The target is a bacterial pentapeptide repeat-containing protein.

Target sequence: MTYFENQEFEDVNFTVEAFKTGEYELCTFSRCDFSKCDLSHCKFIETRFIDCNLSNCKLQETSFQEVEFNNCKMLGLLFDACNAFNFDVHFDTCILSHSSFYQMRLLRSSFANSKLEGVDFTEANLKGRKLVHCDLLNASFERTNIENADLRESVNYAFDPENNSIKGAKFSQGAVLGLLKKYRIIIE

Starting minibinder sequence: SNNLVHQLRHEVEKLLDEGYTKDEIVAKLREKFPQLVEYFEREAPSIENLASVFFGNVIERVAERLK

Structure prediction before any mutation:
């Protein structure tokens, strides 16, 4: 497996230039296009993606350990296909719409300023996580552990509180009404 | 579940069990989940066939989990 350490990749279109399967440690990808790339079996360690498009990448056994995504377009990513070992991802100002974290432990991960529309958190563990300024429109929370999670700065969530672990979770007064959506009440 | 990706996974599992090929399933998913097709085509117009590639990735993931 090819190994890259402490390298910077700028303005690379990996949809044209074949992305080399390998291990990338302490690397930075800036303004790179990975859309539809096969990132299977790649390892990213202490690596940053800035202003990148990773939409619809294949992530079969992809390893993400201490990885940051800043201002990235990340549509339709199936993170549940990733290698679970030390899975550690931080999203800031990302568009993650229709991505999946199905059955994942997210206890080392963070979400900030990100669009999480239609994201699947079914059976995920987000215990104690703070979702800072995230849009959760149509995100799925089913049998999800959000104990002690802090959603006070996030919006548009709607899920059944009886179908999730919510002990100690924090909600804003204005958005907490999303927990009543199952009752089909009218709120004016 | 109201989550479109979760519904998509369930539909893919059903169609695989019925013996359809990957290409046949992609075509059926484009008809059944027009909201996802519209979303991907609107949000990434420069990326050809993104919706169909997404459906293909889901098919492959579901098939792998069924092993």

All structures and outcomes described here were predicted by a structural model, and none has been checked by experiment.

The first variant made the swap L36K in the starting binder, which served as the template, and it was expected to hurt. L36, in the binder's third helix, had rested against the target's H98, whereas lysine found no lasting partner. Nearby, the binder's F39-to-F40 stretch also loosened: Y39 lost the target's L75, and F40 lost G76. New contacts from the binder's L4 to H98 and R9 to D120 did not compensate. A charged side chain probably suited this hydrophobic cluster poorly.

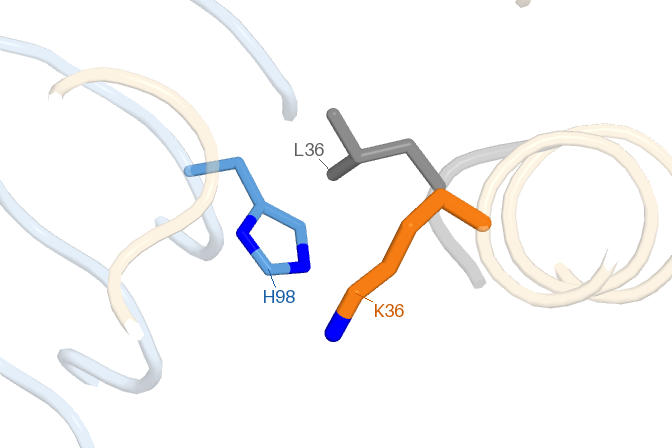
L36K beside the target's H98, with the old side chain in gray, the new one in orange and target residues in blue. Each close-up shows one of several predicted models, with close polar atoms joined by dashes; some don't hold up in repeat predictions, and the text doesn't count them.

E43D, also in the third helix, was expected to hurt badly. Aspartate kept both the negative charge and the backbone hydrogen bond to the target's K73. Farther away, the binder's V58 left the target's L78 and R65 lost its hydrogen bond to Q103, while R61 gained packing against D80. The shorter side chain may have changed how the binder sat, but the local contacts did not explain so large a penalty.

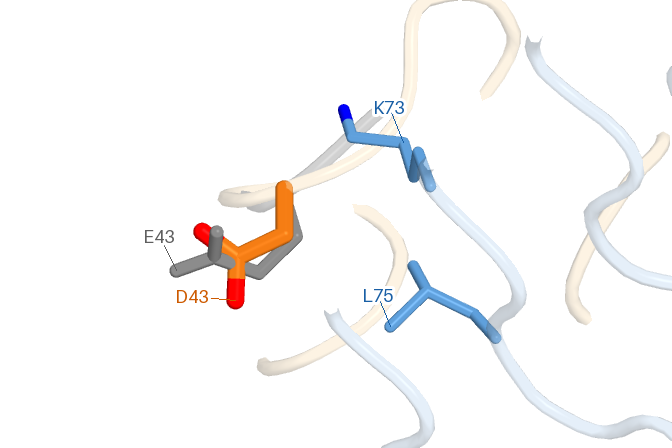
E43D with the target's K73 and L75.

N2K was expected to make little difference. Neither asparagine nor lysine engaged the target steadily from this loop at the binder's N-terminus, and the template kept N2.

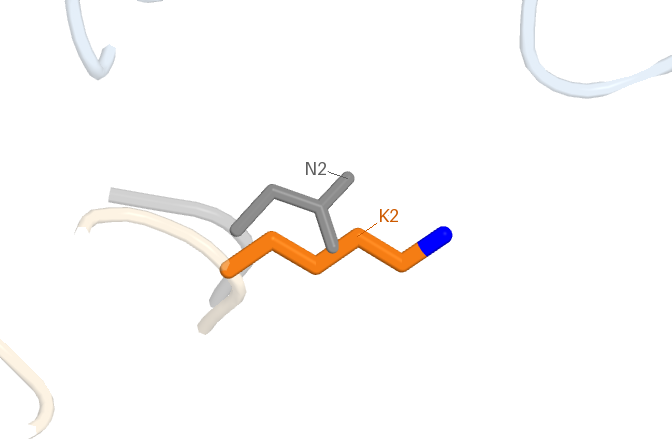
N2K, with no target residue near enough to draw.

R61V was expected to help greatly, and this variant became the template. From the fourth helix, arginine had lain against the target's L78 and A81, forming a salt bridge with D80 and a hydrogen bond to its backbone. Valine kept only the nonpolar contacts, and the gain came even though the binder's K22 now sat near the like charge of the target's K58. A compact hydrophobic residue plausibly covered L78 and A81 without the cost of immobilizing a long, charged side chain and stripping away its water.

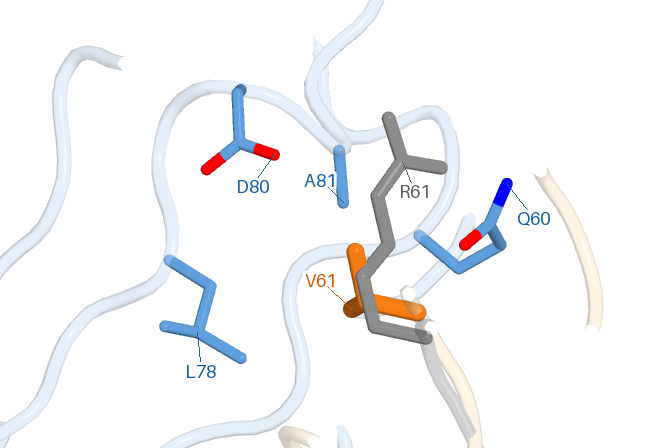
R61V among the target's Q60, L78, D80 and A81.

For V58L, one turn back along that helix, the predicted effect was neutral. Both side chains leaned on the target's L78, suggesting that a slightly larger hydrophobic residue fitted but added nothing. V58 stayed.

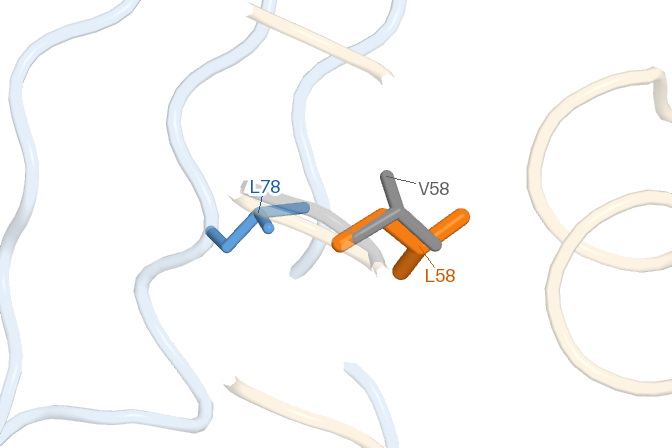
V58L next to the target's L78.

R9Y, in the first helix, was expected neither to help nor to hurt. Arginine had made a salt bridge with the target's D80, hydrogen-bonded to S100 and touched Y102. Tyrosine instead lay against L78 and D80 and hydrogen-bonded to the latter, while the binder's R65 lost its hold on Y102 and Q103. The two sets of interactions seemed roughly equivalent, and R9 was retained.

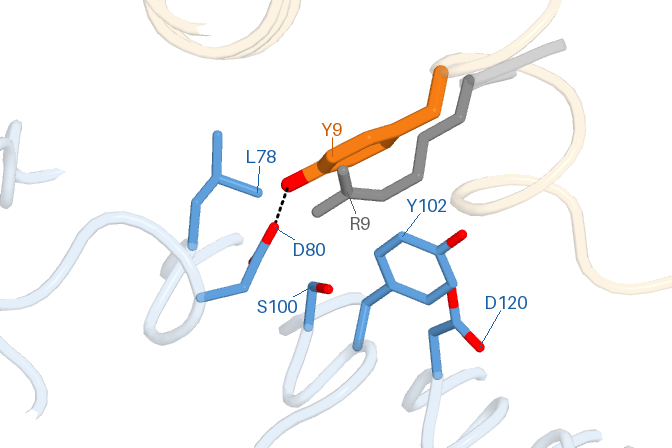
R9Y with the target's L78, D80, S100, Y102 and D120.

No real change was expected from D23E, and it was not adopted. This second-helix position made no stable contact with the target as either acid. The binder's N57 gained a contact with the target's K58, without evident benefit.

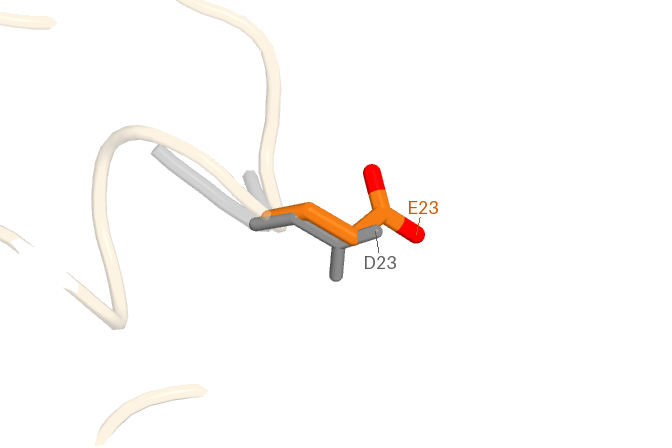
D23E, with no target residue within drawing distance.

F40L was expected to hurt, so phenylalanine remained. Its ring had reached from the third helix to the target's L75 and G76. Leucine only grazed L75, and the binder's neighboring Y39 lost its own contact with that residue. Glycine leaves the backbone exposed, and a broad, flat ring probably covered the surface at G76 better than a smaller, branched side chain.

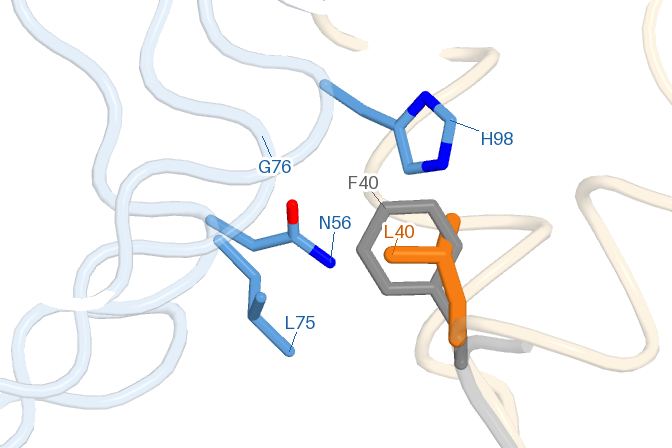
F40L facing the target's N56, L75, G76 and H98.

In the fourth helix, N57F was expected to hurt severely. Asparagine had hydrogen-bonded to the backbone of the target's N56. With phenylalanine, the binder could not be placed reliably on the target, so there were no new contacts to interpret. The ring could not have supplied that hydrogen bond, and it may also have been too bulky.

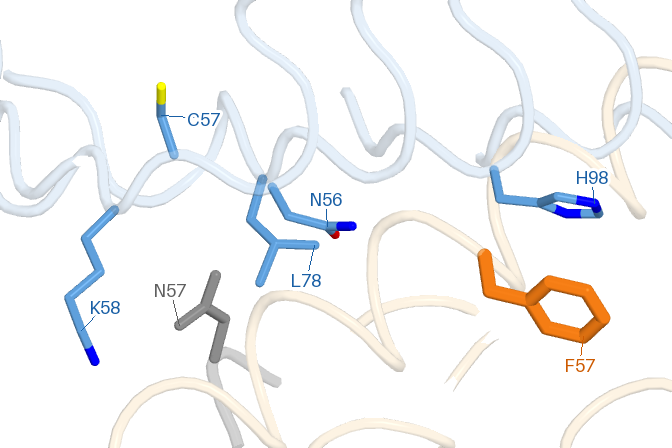
The N57F variant laid onto the template's pose, near the target's N56, C57, K58, L78 and H98.

The variant carrying E43I was expected to hurt binding a great deal. Isoleucine made no persistent contact, and the backbone hydrogen bond to the target's K73 disappeared. So did the binder's links from N3 to the backbone of the target's N138 and from Y39 to L75. Since aspartate had also fared badly, position 43 seemed to need glutamate's length and polarity together, although the contacts did not show why.

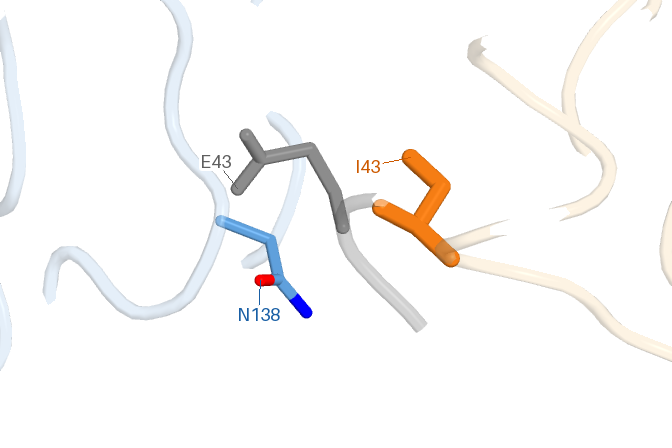
E43I, with the template laid onto the variant's pose and the target's N138 drawn.

N57M was also expected to hurt substantially. Methionine lost the hydrogen bond to the backbone of the target's N56 and found nothing in its place. Elsewhere, the binder's N3 let go of the target's V119 backbone, and R9 left Y102. A flexible chain and a rigid ring had now both done poorly at position 57, which pointed to a need for asparagine's small, polar amide.

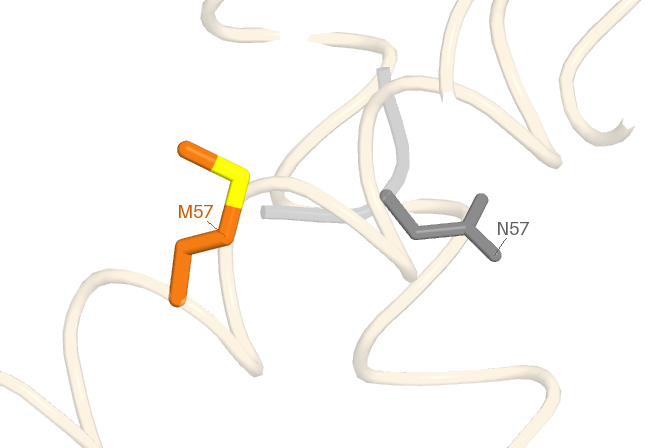
N57M, with the template laid onto the variant's pose and no target residue close enough to show.

Compared with the template's valine, V61W was expected to hurt. Tryptophan kept the target's L78 and A81, extended to D80 and Y102, and hydrogen-bonded to D80. However, the binder's R9 lost Y102, and N3 gave up hydrogen bonds to the backbone of V119 and N138 while gaining one to S140. The large ring may have nudged other parts of the interface out of place. Like arginine, it touched more of the target than valine did and still fared worse.

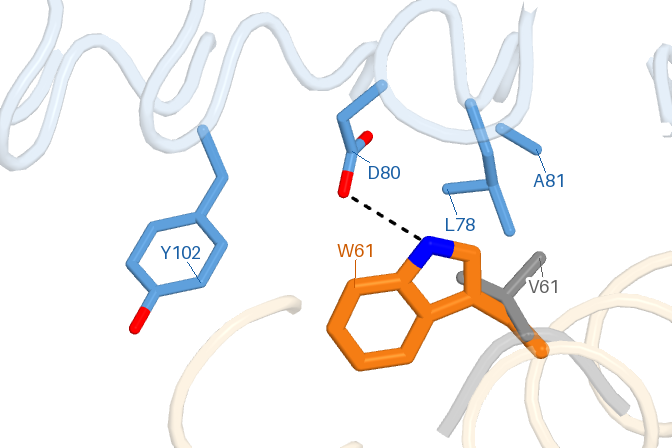
V61W against the target's L78, D80, A81 and Y102.

V58K was expected to hurt sharply. Valine had sat against the target's L78, but the lysine variant gave no trustworthy binding arrangement. Because leucine had been tolerated here, the likely problem was a charge placed against a hydrophobic surface.

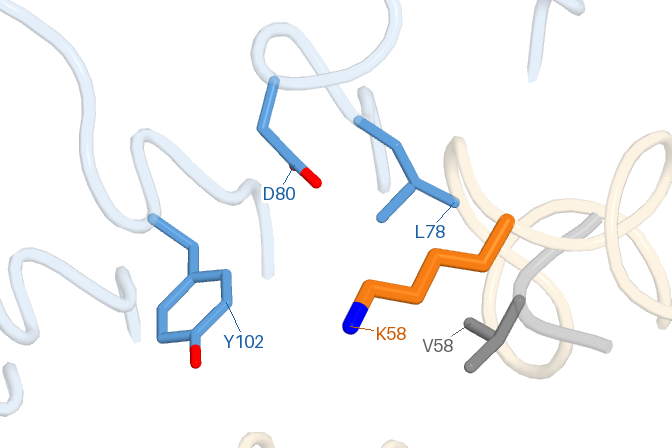
The V58K variant laid onto the template's pose, with the target's L78, D80 and Y102.

Y39F, in the third helix, was expected to help, and it joined R61V in the template. Phenylalanine preserved the ring's contacts with the target's L75, S97 and H98, dropping only the hydrogen bond to S97. A partly buried hydroxyl must give up its bonds to water, and the bond to S97 may not have repaid that cost.

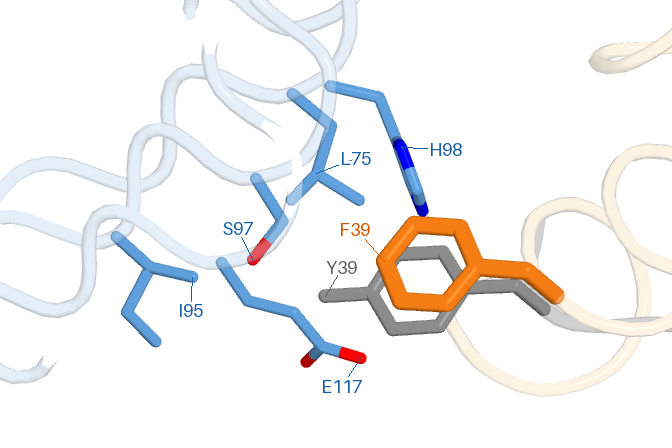
Y39F with the target's L75, I95, S97, H98 and E117.

With E48H, predicted binding stayed about level. Glutamate and histidine alike only brushed the target's K36 from the loop before the fourth helix, so the negative charge apparently contributed little. The template kept E48.

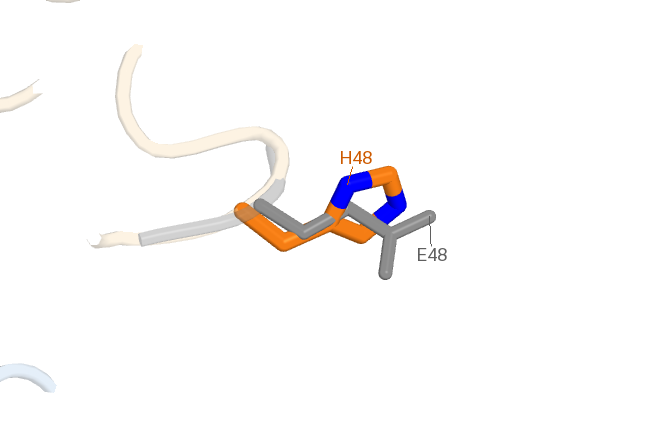
E48H, with no target residue close enough to include.

L50A was expected to help and was carried into the template. Early in the fourth helix, leucine had pressed against the target's K36 and N56. Alanine instead made a backbone hydrogen bond to N56, a bond also seen in the starting design. Around it, the binder's I47 gained the target's S35 and S55, and F40 gained H98, while contacts from E43 to L75, V53 to K36 and F54 to N56 were lost. The small, helix-favoring residue probably let this region settle more comfortably.

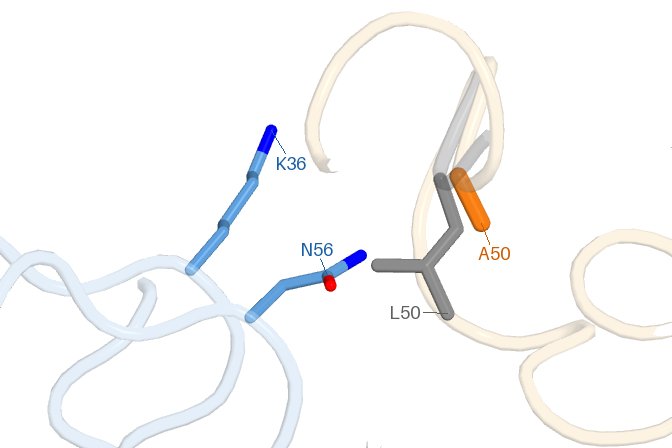
L50A beside the target's K36 and N56.

Little effect was expected from E60M, later in the fourth helix. Glutamate's salt bridge with the target's K58 gave way to a glancing contact, but the binder's K22 also ceased to sit near that lysine. The lost attraction and the relieved repulsion may have offset each other, and E60 remained.

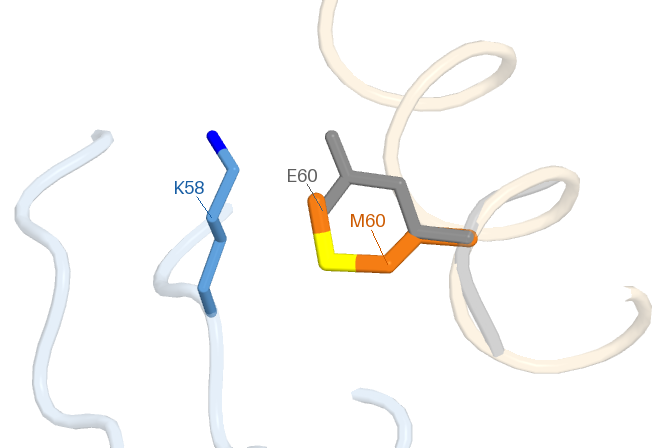
E60M near the target's K58.

R65L was expected to leave binding essentially unchanged, and it was not taken up. Near the end of the fourth helix, arginine had touched the target's Y102 and hydrogen-bonded to Q103, while leucine held on to neither. These contacts therefore appeared dispensable.

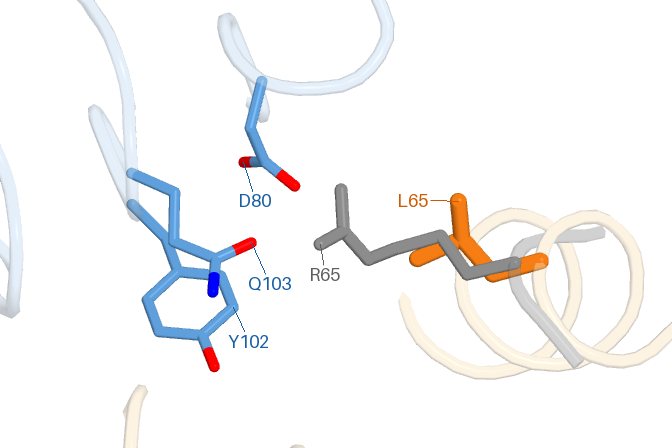
R65L with the target's D80, Y102 and Q103.

The best design overall was Y39F+L50A+R61V, whose swaps together were expected to help greatly relative to the start.

Final sequence: SNNLVHQLRHEVEKLLDEGYTKDEIVAKLREKFPQLVEFFEREAPSIENAASVFFGNVIEVVAERLK

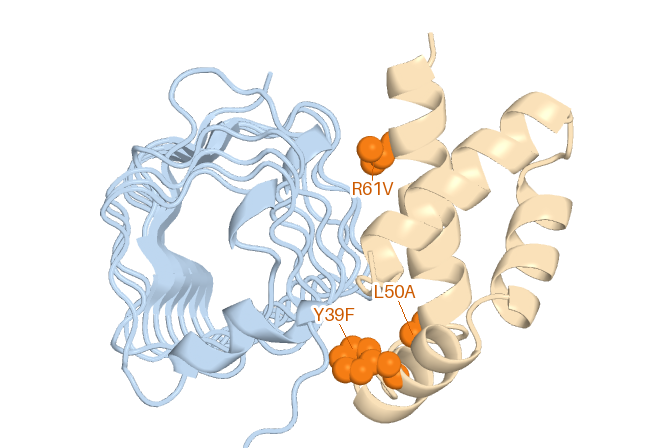
The whole final complex, with the target in pale blue, the binder in pale orange and the side chains that differ from the start as orange spheres.

Against this target, the predictions favored a hydrophobic center with closely matched side-chain sizes. Phenylalanines at binder positions 39 and 40 covered the target's L75, G76, S97 and H98, with the binder's L36 alongside on H98. The target's L78 and A81 were best served by modest aliphatic residues: valine or leucine at binder position 58, and valine at 61. Alanine was preferred to leucine at 50.

The favored polar contacts largely involved backbone atoms, with the binder's N57 and A50 bonding to the target's N56, and E43 to K73. Neither N57 nor E43 tolerated the replacements tried. The binder's N3 also bonded to the target's backbone at G118, V119 and N138, though it was never varied. Binder positions 2, 9, 23, 48, 60 and 65 each accepted the one swap tested.

The predictions argued against lysine at binder positions 36 and 58, leucine in place of the ring at 40, large nonpolar residues at 57, a shorter or hydrophobic residue at 43, and long or bulky side chains at 61. At positions 39 and 61, they favored a good nonpolar fit over an additional hydrogen bond or salt bridge.